Target, a pleckstrin homology (PH) domain-containing protein from Actinomycetes: MPSIELDRERSVLRVTFSAFERLMMLRRRPLEVPFAAVTTVSAEPGWTSQVLGIRKGLVVSGYLKLATFRHPDGTRRLVTMRRGRPLLRIRLSQQTYDELLLSTPEAPALATALDRARGVSS

Starting binder, a nanobody: QLQLVESGGGLVQAGGSMRLSCAASGSIINSVDGWHRQAPGKQRELVAAIFRDATLYDDSVKGRFTISRDNTKNTVYLQMNSLKVEDTAVYYCARTPSGYYGNLDYWGQGTQVTVSS

Backbone model:
Amino acid sequence: MPSIELDRERSVLRVTFSAFERLMMLRRRPLEVPFAAVTTVSAEPGWTSQVLGIRKGLVVSGYLKLATFRHPDGTRRLVTMRRGRPLLRIRLSQQTYDELLLSTPEAPALATALDRARGVSS
Amino acid sequence: QLQLVESGGGLVQAGGSMRLSCAASGSIINSVDGWHRQAPGKQRELVAAIFRDATLYDDSVKGRFTISRDNTKNTVYLQMNSLKVEDTAVYYCARTPSGYYGNLDYWGQGTQVTVSS
Repeated sequence: MPSIELDRERSVLRVTFSAFERLMMLRRRPLEVPFAAVTTVSAEPGWTSQVLGIRKGLVVSGYLKLATFRHPDGTRRLVTMRRGRPLLRIRLSQQTYDELLLSTPEAPALATALDRARGVSS
Repeated sequence: QLQLVESGGGLVQAGGSMRLSCAASGSIINSVDGWHRQAPGKQRELVAAIFRDATLYDDSVKGRFTISRDNTKNTVYLQMNSLKVEDTAVYYCARTPSGYYGNLDYWGQGTQVTVSS
């Protein structure tokens, strides 16, 4: 599972991937997005059936997604999702990805914390 | 075509250990290999996956099971320790054969693991 941190000094959300996740998604660095780029954040109870488009990475059908997706409408998503885990959904403006879908047991707490942080970010 | 053959299953008492093997007909150097299991009346679930030196485990087996591979024998292993009755399932190995993270998963025929109390 990815590590998700709020860096209040730099006003960024930082997502750090495990070695396995980095290899599956062909990433070498943590993902950082400014708090000001977050347009919405929510926690969902688990797996989404949302159609995501063309993938780059690993999918185990109905169980695991560690991939980036490009939807035909142009939407880009970074997805680290496991069945049976709460899902953190983060929508972004003017970033490489339009949306992050991140499974973490801390999704409800992170959604609350990030929503507050983006509201006071300036 | 790519073939995967599981072996090593059988009957074991709770608390015991067992090692499963998955022999492949081709190179595993750039493949993603995994073990899945299906208990009676349940959906198939991922147990563990490996790519190069990186591993991933389901929380229910973390610390008890170890996935490993031998590239010279084109074989992937699952060492199962501290077995529980709830680990009873048919175990399948699966592979993405090109090292490309595509849609194709190749599956073995499965091997039964039965844990008795």

The target site spans helices, strands and loops. On its helical part, hydrophobic Phe20, Leu23 and Met24 meet the binder's CDR1 and CDR2. Target Arg55, Tyr63 and Arg82 lie on strands, and Arg83 and Arg85 in a loop. Numbering is sequential along each chain and follows no antibody scheme.

All structures and binding effects here are computed predictions, not experimental results. Each variant is made from and compared with the current lead, initially the starting binder.

## Variant 1

Binder Arg52, in CDR2, has no steady target contact. What does changing arginine 52 to leucine do?

Prediction: The substitution is predicted to stabilize the complex and is carried forward. Leu52 meets target Leu23, probably extending the hydrophobic interface. Binder Val32, Tyr100 and Tyr101 also gain contacts with target Phe20, Met24 and Lys56, respectively.

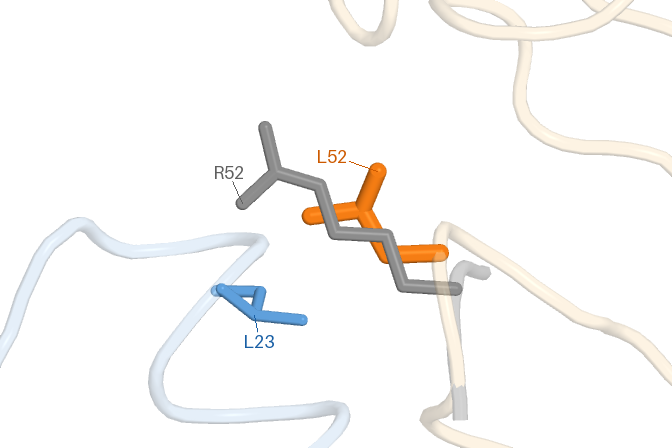
Arginine 52 to leucine beside target Leu23, with the old side chain gray, the new one orange and the target's residues blue. Only one of the repeated predictions is pictured each time, with dashes for its possible hydrogen bonds; the text follows the consensus of the predictions, so the two can differ.

## Variant 2

Binder Phe51, in CDR2, rests against target Phe20, Leu23 and Met24. What follows from phenylalanine 51 to isoleucine?

Prediction: Strong destabilization is predicted. The binder cannot be placed reliably, so its contacts are unknown. A smaller, branched side chain may fail to cover this broad patch.

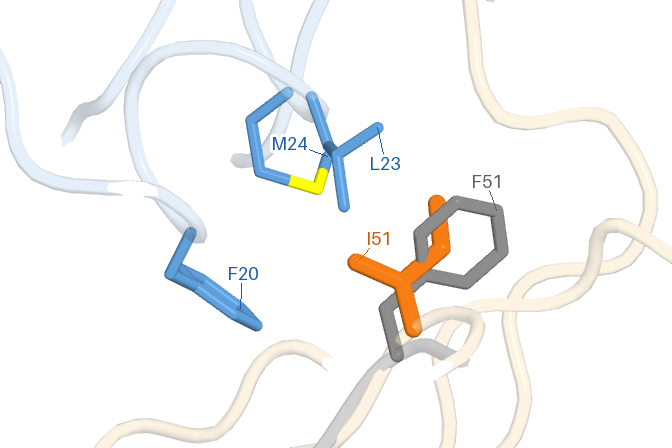
Phenylalanine 51 to isoleucine, with target Phe20, Leu23 and Met24.

## Variant 3

Binder Thr55 (CDR2) grazes target Phe20, while binder Tyr101 (CDR3) contacts target Lys56. How does threonine 55 to tryptophan fare together with tyrosine 101 to tryptophan?

Prediction: Predicted stability is about the same, and neither is kept. Trp55 still only grazes target Phe20, while Trp101 reaches target Leu26 and Gly57 as well as Lys56. Extra contact need not bring extra benefit.

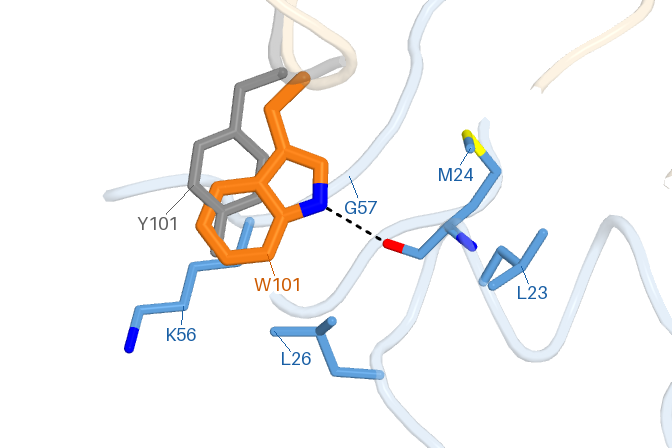
Tyrosine 101 to tryptophan, with target Leu23, Met24, Leu26, Lys56 and Gly57.

## Variant 4

Binder Leu52 touches target Leu23, and binder Gly102 (CDR3) forms backbone-to-backbone hydrogen bonds with target Gly57 and Val59. What about leucine 52 to tryptophan plus glycine 102 to glutamate?

Prediction: The pair is predicted to destabilize the complex severely, leaving no dependable binding arrangement. Tryptophan may be too bulky, or glutamate may obstruct the backbone pairing, but their effects cannot be separated.

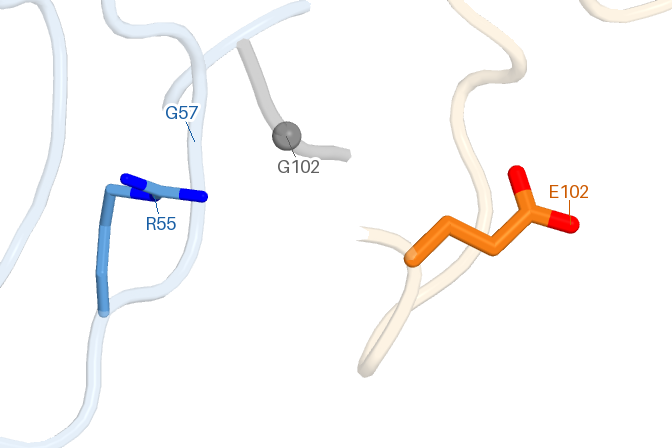
Glycine 102 to glutamate, overlaid on the current lead's pose, with target Arg55 and Gly57.

## Variant 5

Neither Ser31 (CDR1) nor Ser98 (CDR3) of the binder contacts the target steadily. What happens with serine 31 to tyrosine and serine 98 to isoleucine?

Prediction: Together they are predicted to stabilize the complex, and both join the current lead. Ile98 lies against target Met24 and Gly57, whereas Tyr31 finds no steady partner.

Elsewhere, binder Glu45 gains a salt bridge to target Arg83, binder Thr96 meets target Leu58, and the backbone of binder Pro97 hydrogen-bonds to target Arg55. Binder Tyr100 loses target Met24 and Leu26, and binder Tyr101 loses target Lys56. CDR3 seems to settle differently, though neither substitution can be credited alone.

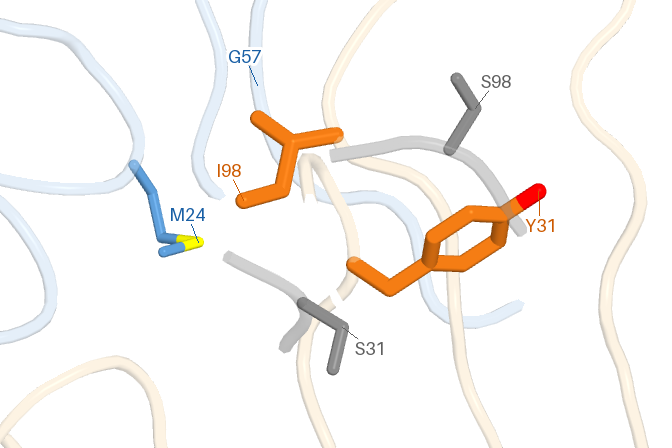
Serine 98 to isoleucine and serine 31 to tyrosine, with the old binder overlaid on the new pose near target Met24 and Gly57.

## Variant 6

In CDR3, the backbone of binder Pro97 hydrogen-bonds to target Arg55. What is the effect of proline 97 to valine?

Prediction: Valine is predicted to destabilize the complex. It has no steady target contact, binder Ile98 and Gly99 lose target Gly57, and binder Tyr100 loses target Ile54. Proline's rigid ring may help shape the loop.

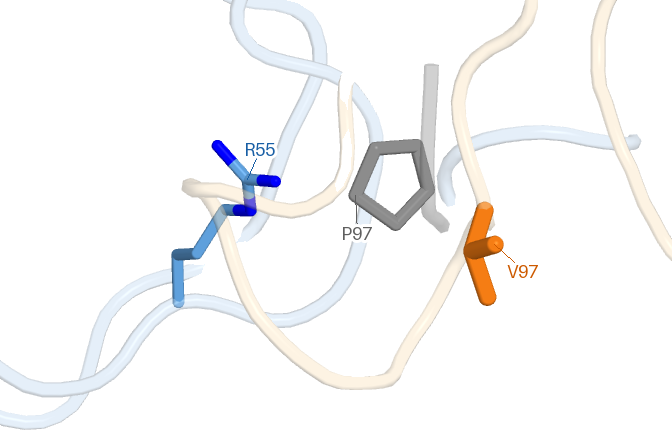
Proline 97 to valine, with target Arg55.

## Variant 7

Binder Tyr57, in CDR2, only brushes target Arg82. How does tyrosine 57 to tryptophan compare?

Prediction: A large destabilization is predicted. Trp57 gains a backbone hydrogen bond to target Arg82, and binder Thr96 reaches target Val60. However, binder Glu45 and Leu46 leave target Tyr63, and Glu45 loses its salt bridge to target Arg83. The larger ring may shift the framework off the target.

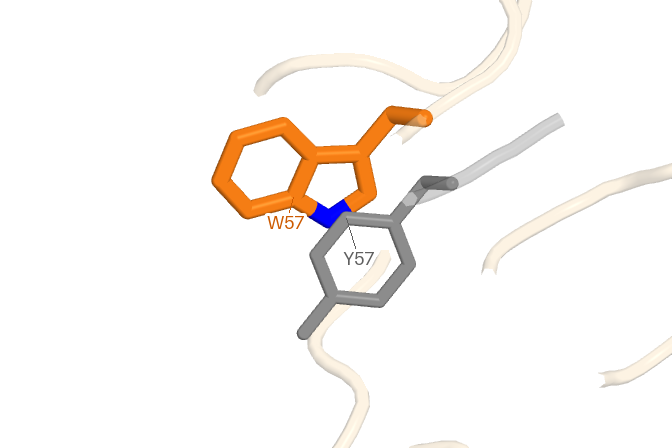
Tyrosine 57 to tryptophan, with no target residue near enough to draw.

## Variant 8

Binder Thr96, in CDR3, sits against target Leu58. What does threonine 96 to isoleucine do?

Prediction: Isoleucine is predicted to stabilize the complex and is carried forward. It still contacts target Leu58, which probably suits a hydrocarbon neighbour better than a hydroxyl. Binder Gln43 gains packing against target Arg83 as binder Glu45 loses its salt bridge there, and binder Asp58 replaces Asp59 in pairing with target Arg82.

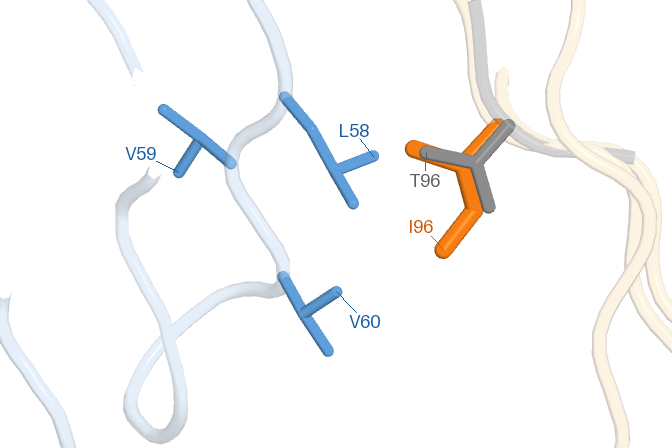
Threonine 96 to isoleucine, with target Leu58, Val59 and Val60.

## Variant 9

Binder Ile50, in CDR2, makes marginal contact with target Phe20. What follows from isoleucine 50 to valine?

Prediction: Little changes in predicted stability, so Ile50 stays. Valine makes the same marginal contact and presumably preserves the branched, hydrophobic character.

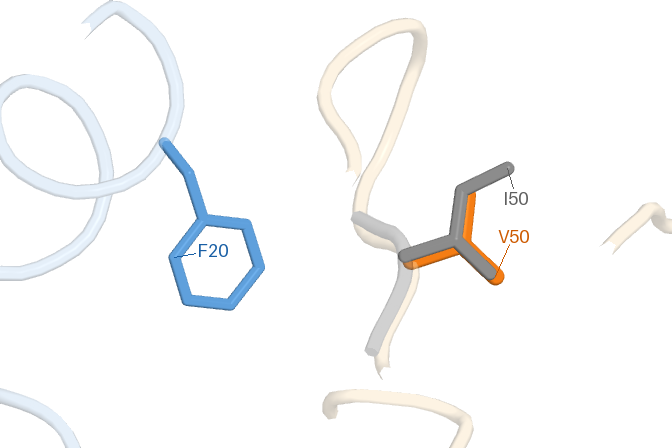
Isoleucine 50 to valine, with target Phe20.

## Variant 10

Binder Pro97 hydrogen-bonds through its backbone to target Arg55. How does proline 97 to glutamate fare?

Prediction: This is predicted to destabilize the complex. The backbone bond survives, binder Asn103 also bonds to target Arg55, and binder Ile98 reaches target Leu58, so contacts do not explain the result. As with valine, losing proline's rigidity may matter.

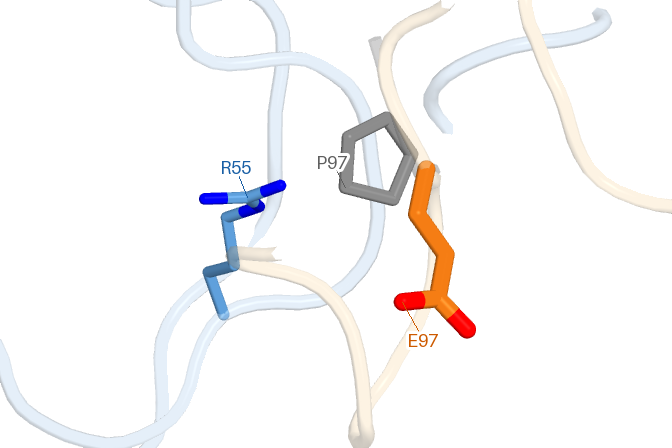
Proline 97 to glutamate, with target Arg55.

## Variant 11

Binder Ile98 lies against target Met24 and Gly57. What about isoleucine 98 to methionine?

Prediction: The complex is predicted to be about equally stable, and Ile98 remains. Methionine touches the same residues, suggesting that exact shape matters little here.

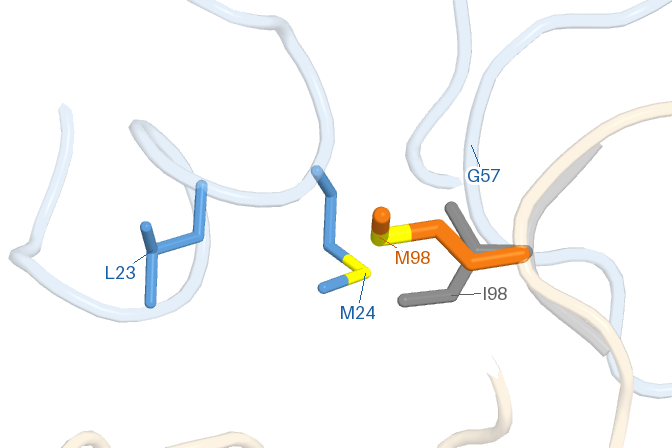
Isoleucine 98 to methionine, with target Leu23, Met24 and Gly57.

## Variant 12

Binder Ala49, in CDR2, contacts target Phe20. What is the effect of alanine 49 to asparagine?

Prediction: Asparagine is predicted to destabilize the complex greatly. It still touches target Phe20, so the contacts give no explanation. Burying a larger, polar amide among hydrophobic residues may be costly.

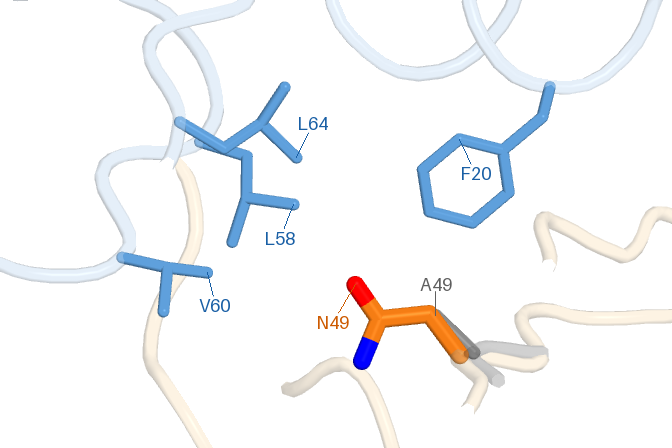
Alanine 49 to asparagine, with target Phe20, Leu58, Val60 and Leu64.

## Variant 13

Binder Ala54, in CDR2, rests on target Ala19 and Phe20. What happens with alanine 54 to tyrosine?

Prediction: Destabilization is predicted. Tyr54 keeps both contacts and adds target Leu23, but binder Leu52 loses that same partner. The ring may simply displace a better-fitting neighbour.

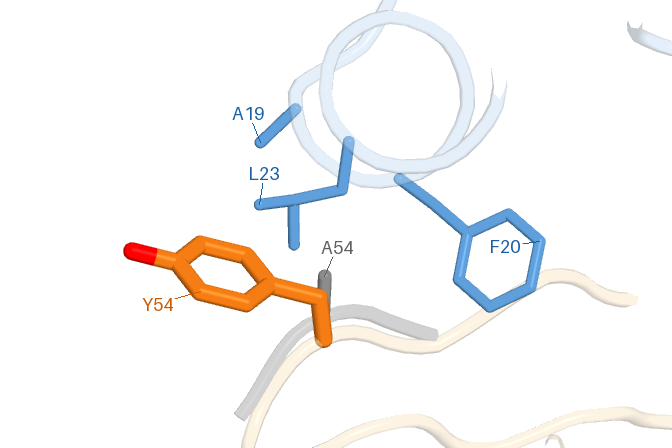
Alanine 54 to tyrosine, with target Ala19, Phe20 and Leu23.

## Variant 14

Binder Ala49 touches target Phe20, and binder Phe51 touches target Leu23 and Met24. How does alanine 49 to tyrosine plus phenylalanine 51 to methionine compare?

Prediction: The combination is predicted to destabilize the complex. Both positions keep their partners, and Tyr49 adds target Val60. Binder His36 gains target Tyr63, and binder Leu46 and Leu56 gain target Leu64. Yet binder Val32 loses target Met24, and binder Gln43 loses target Arg83. The binder may sit differently, and either substitution could be responsible.

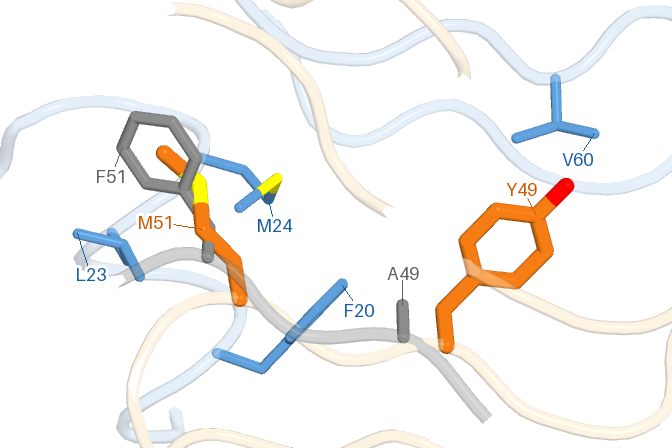
Phenylalanine 51 to methionine and alanine 49 to tyrosine, with target Phe20, Leu23, Met24 and Val60.

## Variant 15

Binder Val32, in CDR1, contacts target Phe20, Met24 and Leu58. What does valine 32 to tyrosine do?

Prediction: It is predicted to destabilize the complex sharply. Tyr32 trades target Met24 for Val60, while binder Glu45 and Ala54 lose target Tyr63 and Ala19, respectively. The ring is probably too large for this junction of helix and strand.

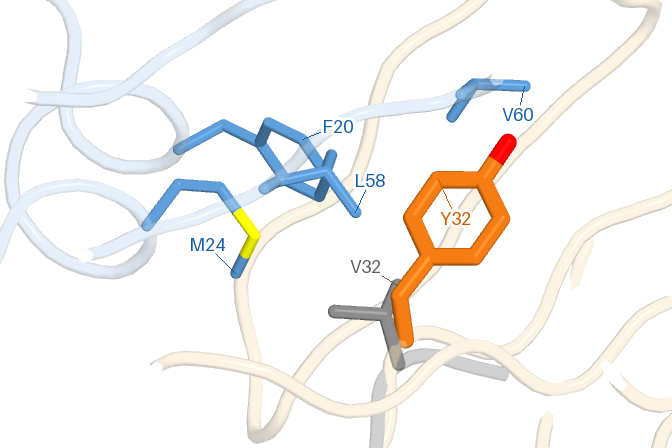
Valine 32 to tyrosine, with target Phe20, Met24, Leu58 and Val60.

## Variant 16

Binder Ile98 contacts target Met24 and Gly57. What follows from isoleucine 98 to lysine?

Prediction: The predicted effect is roughly neutral, and lysine is not kept. It retains both contacts and hydrogen-bonds to the backbone of target Leu23. Its hydrocarbon stem probably stands in for isoleucine.

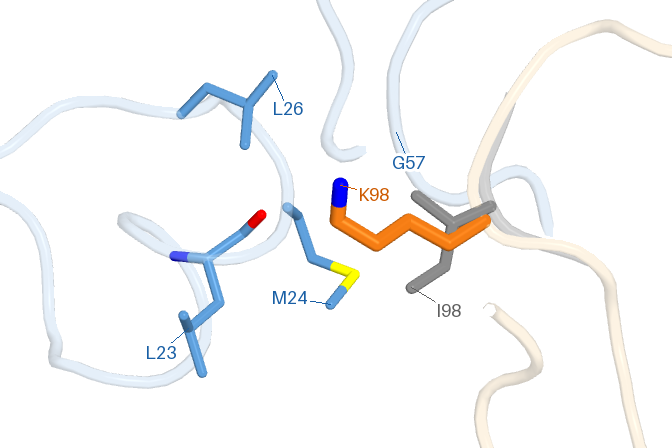
Isoleucine 98 to lysine, with target Leu23, Met24, Leu26 and Gly57.

## Variant 17

In CDR3, the backbone of binder Gly99 hydrogen-bonds to target Arg55 and Gly57. How does glycine 99 to isoleucine fare?

Prediction: Predicted stability hardly moves, so Gly99 stays. Ile99 loses both bonds and merely skims target Arg55, while binder Phe51 gains target Phe20. The bonds may be dispensable, or their loss offset.

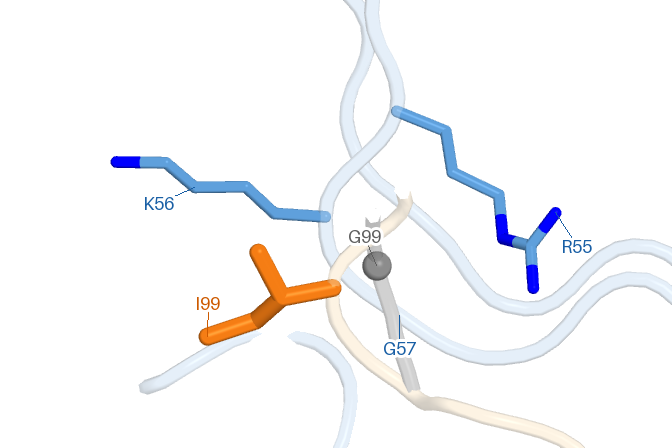
Glycine 99 to isoleucine, with target Arg55, Lys56 and Gly57.

## Variant 18

Binder Ile50 lightly touches target Phe20. What happens with isoleucine 50 to aspartate?

Prediction: Aspartate is predicted to destabilize the complex severely, and no reliable placement emerges. Since valine is tolerated, this position may need a hydrophobic side chain to support the binder's own fold.

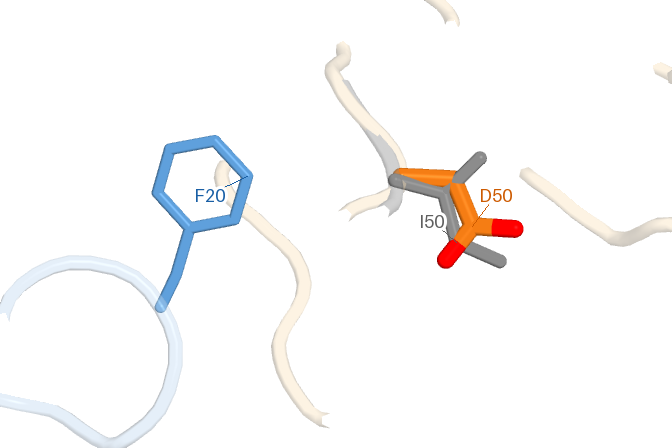
Isoleucine 50 to aspartate, overlaid on the current lead's pose, with target Phe20.

## Variant 19

Binder Asp58, in CDR2, hydrogen-bonds to target Tyr63 and forms a salt bridge with target Arg82. What about aspartate 58 to tyrosine?

Prediction: The complex is predicted to be strongly destabilized. Tyr58 leans on target Arg82 but makes neither polar interaction, and binder Arg44 loses its backbone hydrogen bond to target Arg83. Binder Asp59 takes over the salt bridge, apparently without compensating.

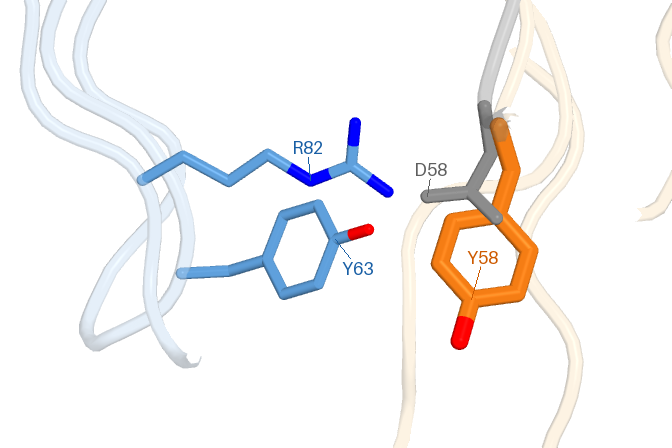
Aspartate 58 to tyrosine, with target Tyr63 and Arg82.

## The resulting design

Variant 8 is the best overall, with a complex predicted to be far more stable than the starting one. It combines serine 31 to tyrosine, arginine 52 to leucine, threonine 96 to isoleucine and serine 98 to isoleucine.

Its sequence: QLQLVESGGGLVQAGGSMRLSCAASGSIINYVDGWHRQAPGKQRELVAAIFLDATLYDDSVKGRFTISRDNTKNTVYLQMNSLKVEDTAVYYCARIPIGYYGNLDYWGQGTQVTVSS

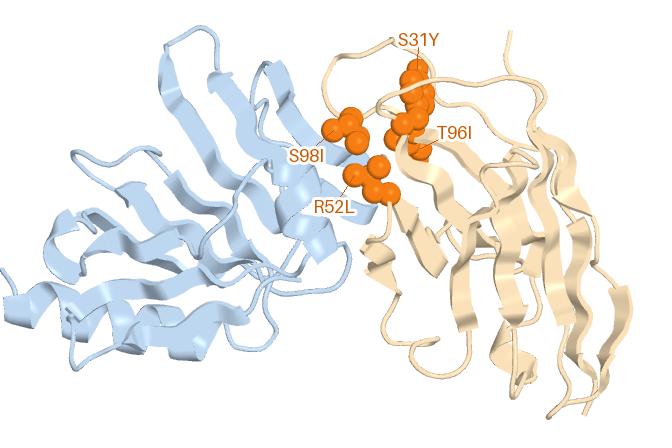
The final complex, with the target pale blue, the binder pale orange and side chains that differ from the start as orange spheres.

## What this target wants

The predictions favor closely fitted hydrophobic side chains over target Phe20, Leu23, Met24 and Leu58. On the binder, that means compact Val32, Ala49 and Ala54, aromatic Phe51, and aliphatic Leu52 and Ile96. Binder position 98 accepts isoleucine, methionine or lysine, while Pro97 and a hydrophobic residue at 50 probably provide structural support. Beside this patch, they favor acidic binder Asp58 against target Tyr63 and Arg82, with framework contacts to target Tyr63 and Arg83 intact.

In the binder, the predictions argue against bulky rings at 32 and 54, asparagine at 49, aspartate at 50, isoleucine at 51, tryptophan at 57, and replacing Asp58 or Pro97. They favor a good fit over added bulk, even when a larger side chain reaches more of the target.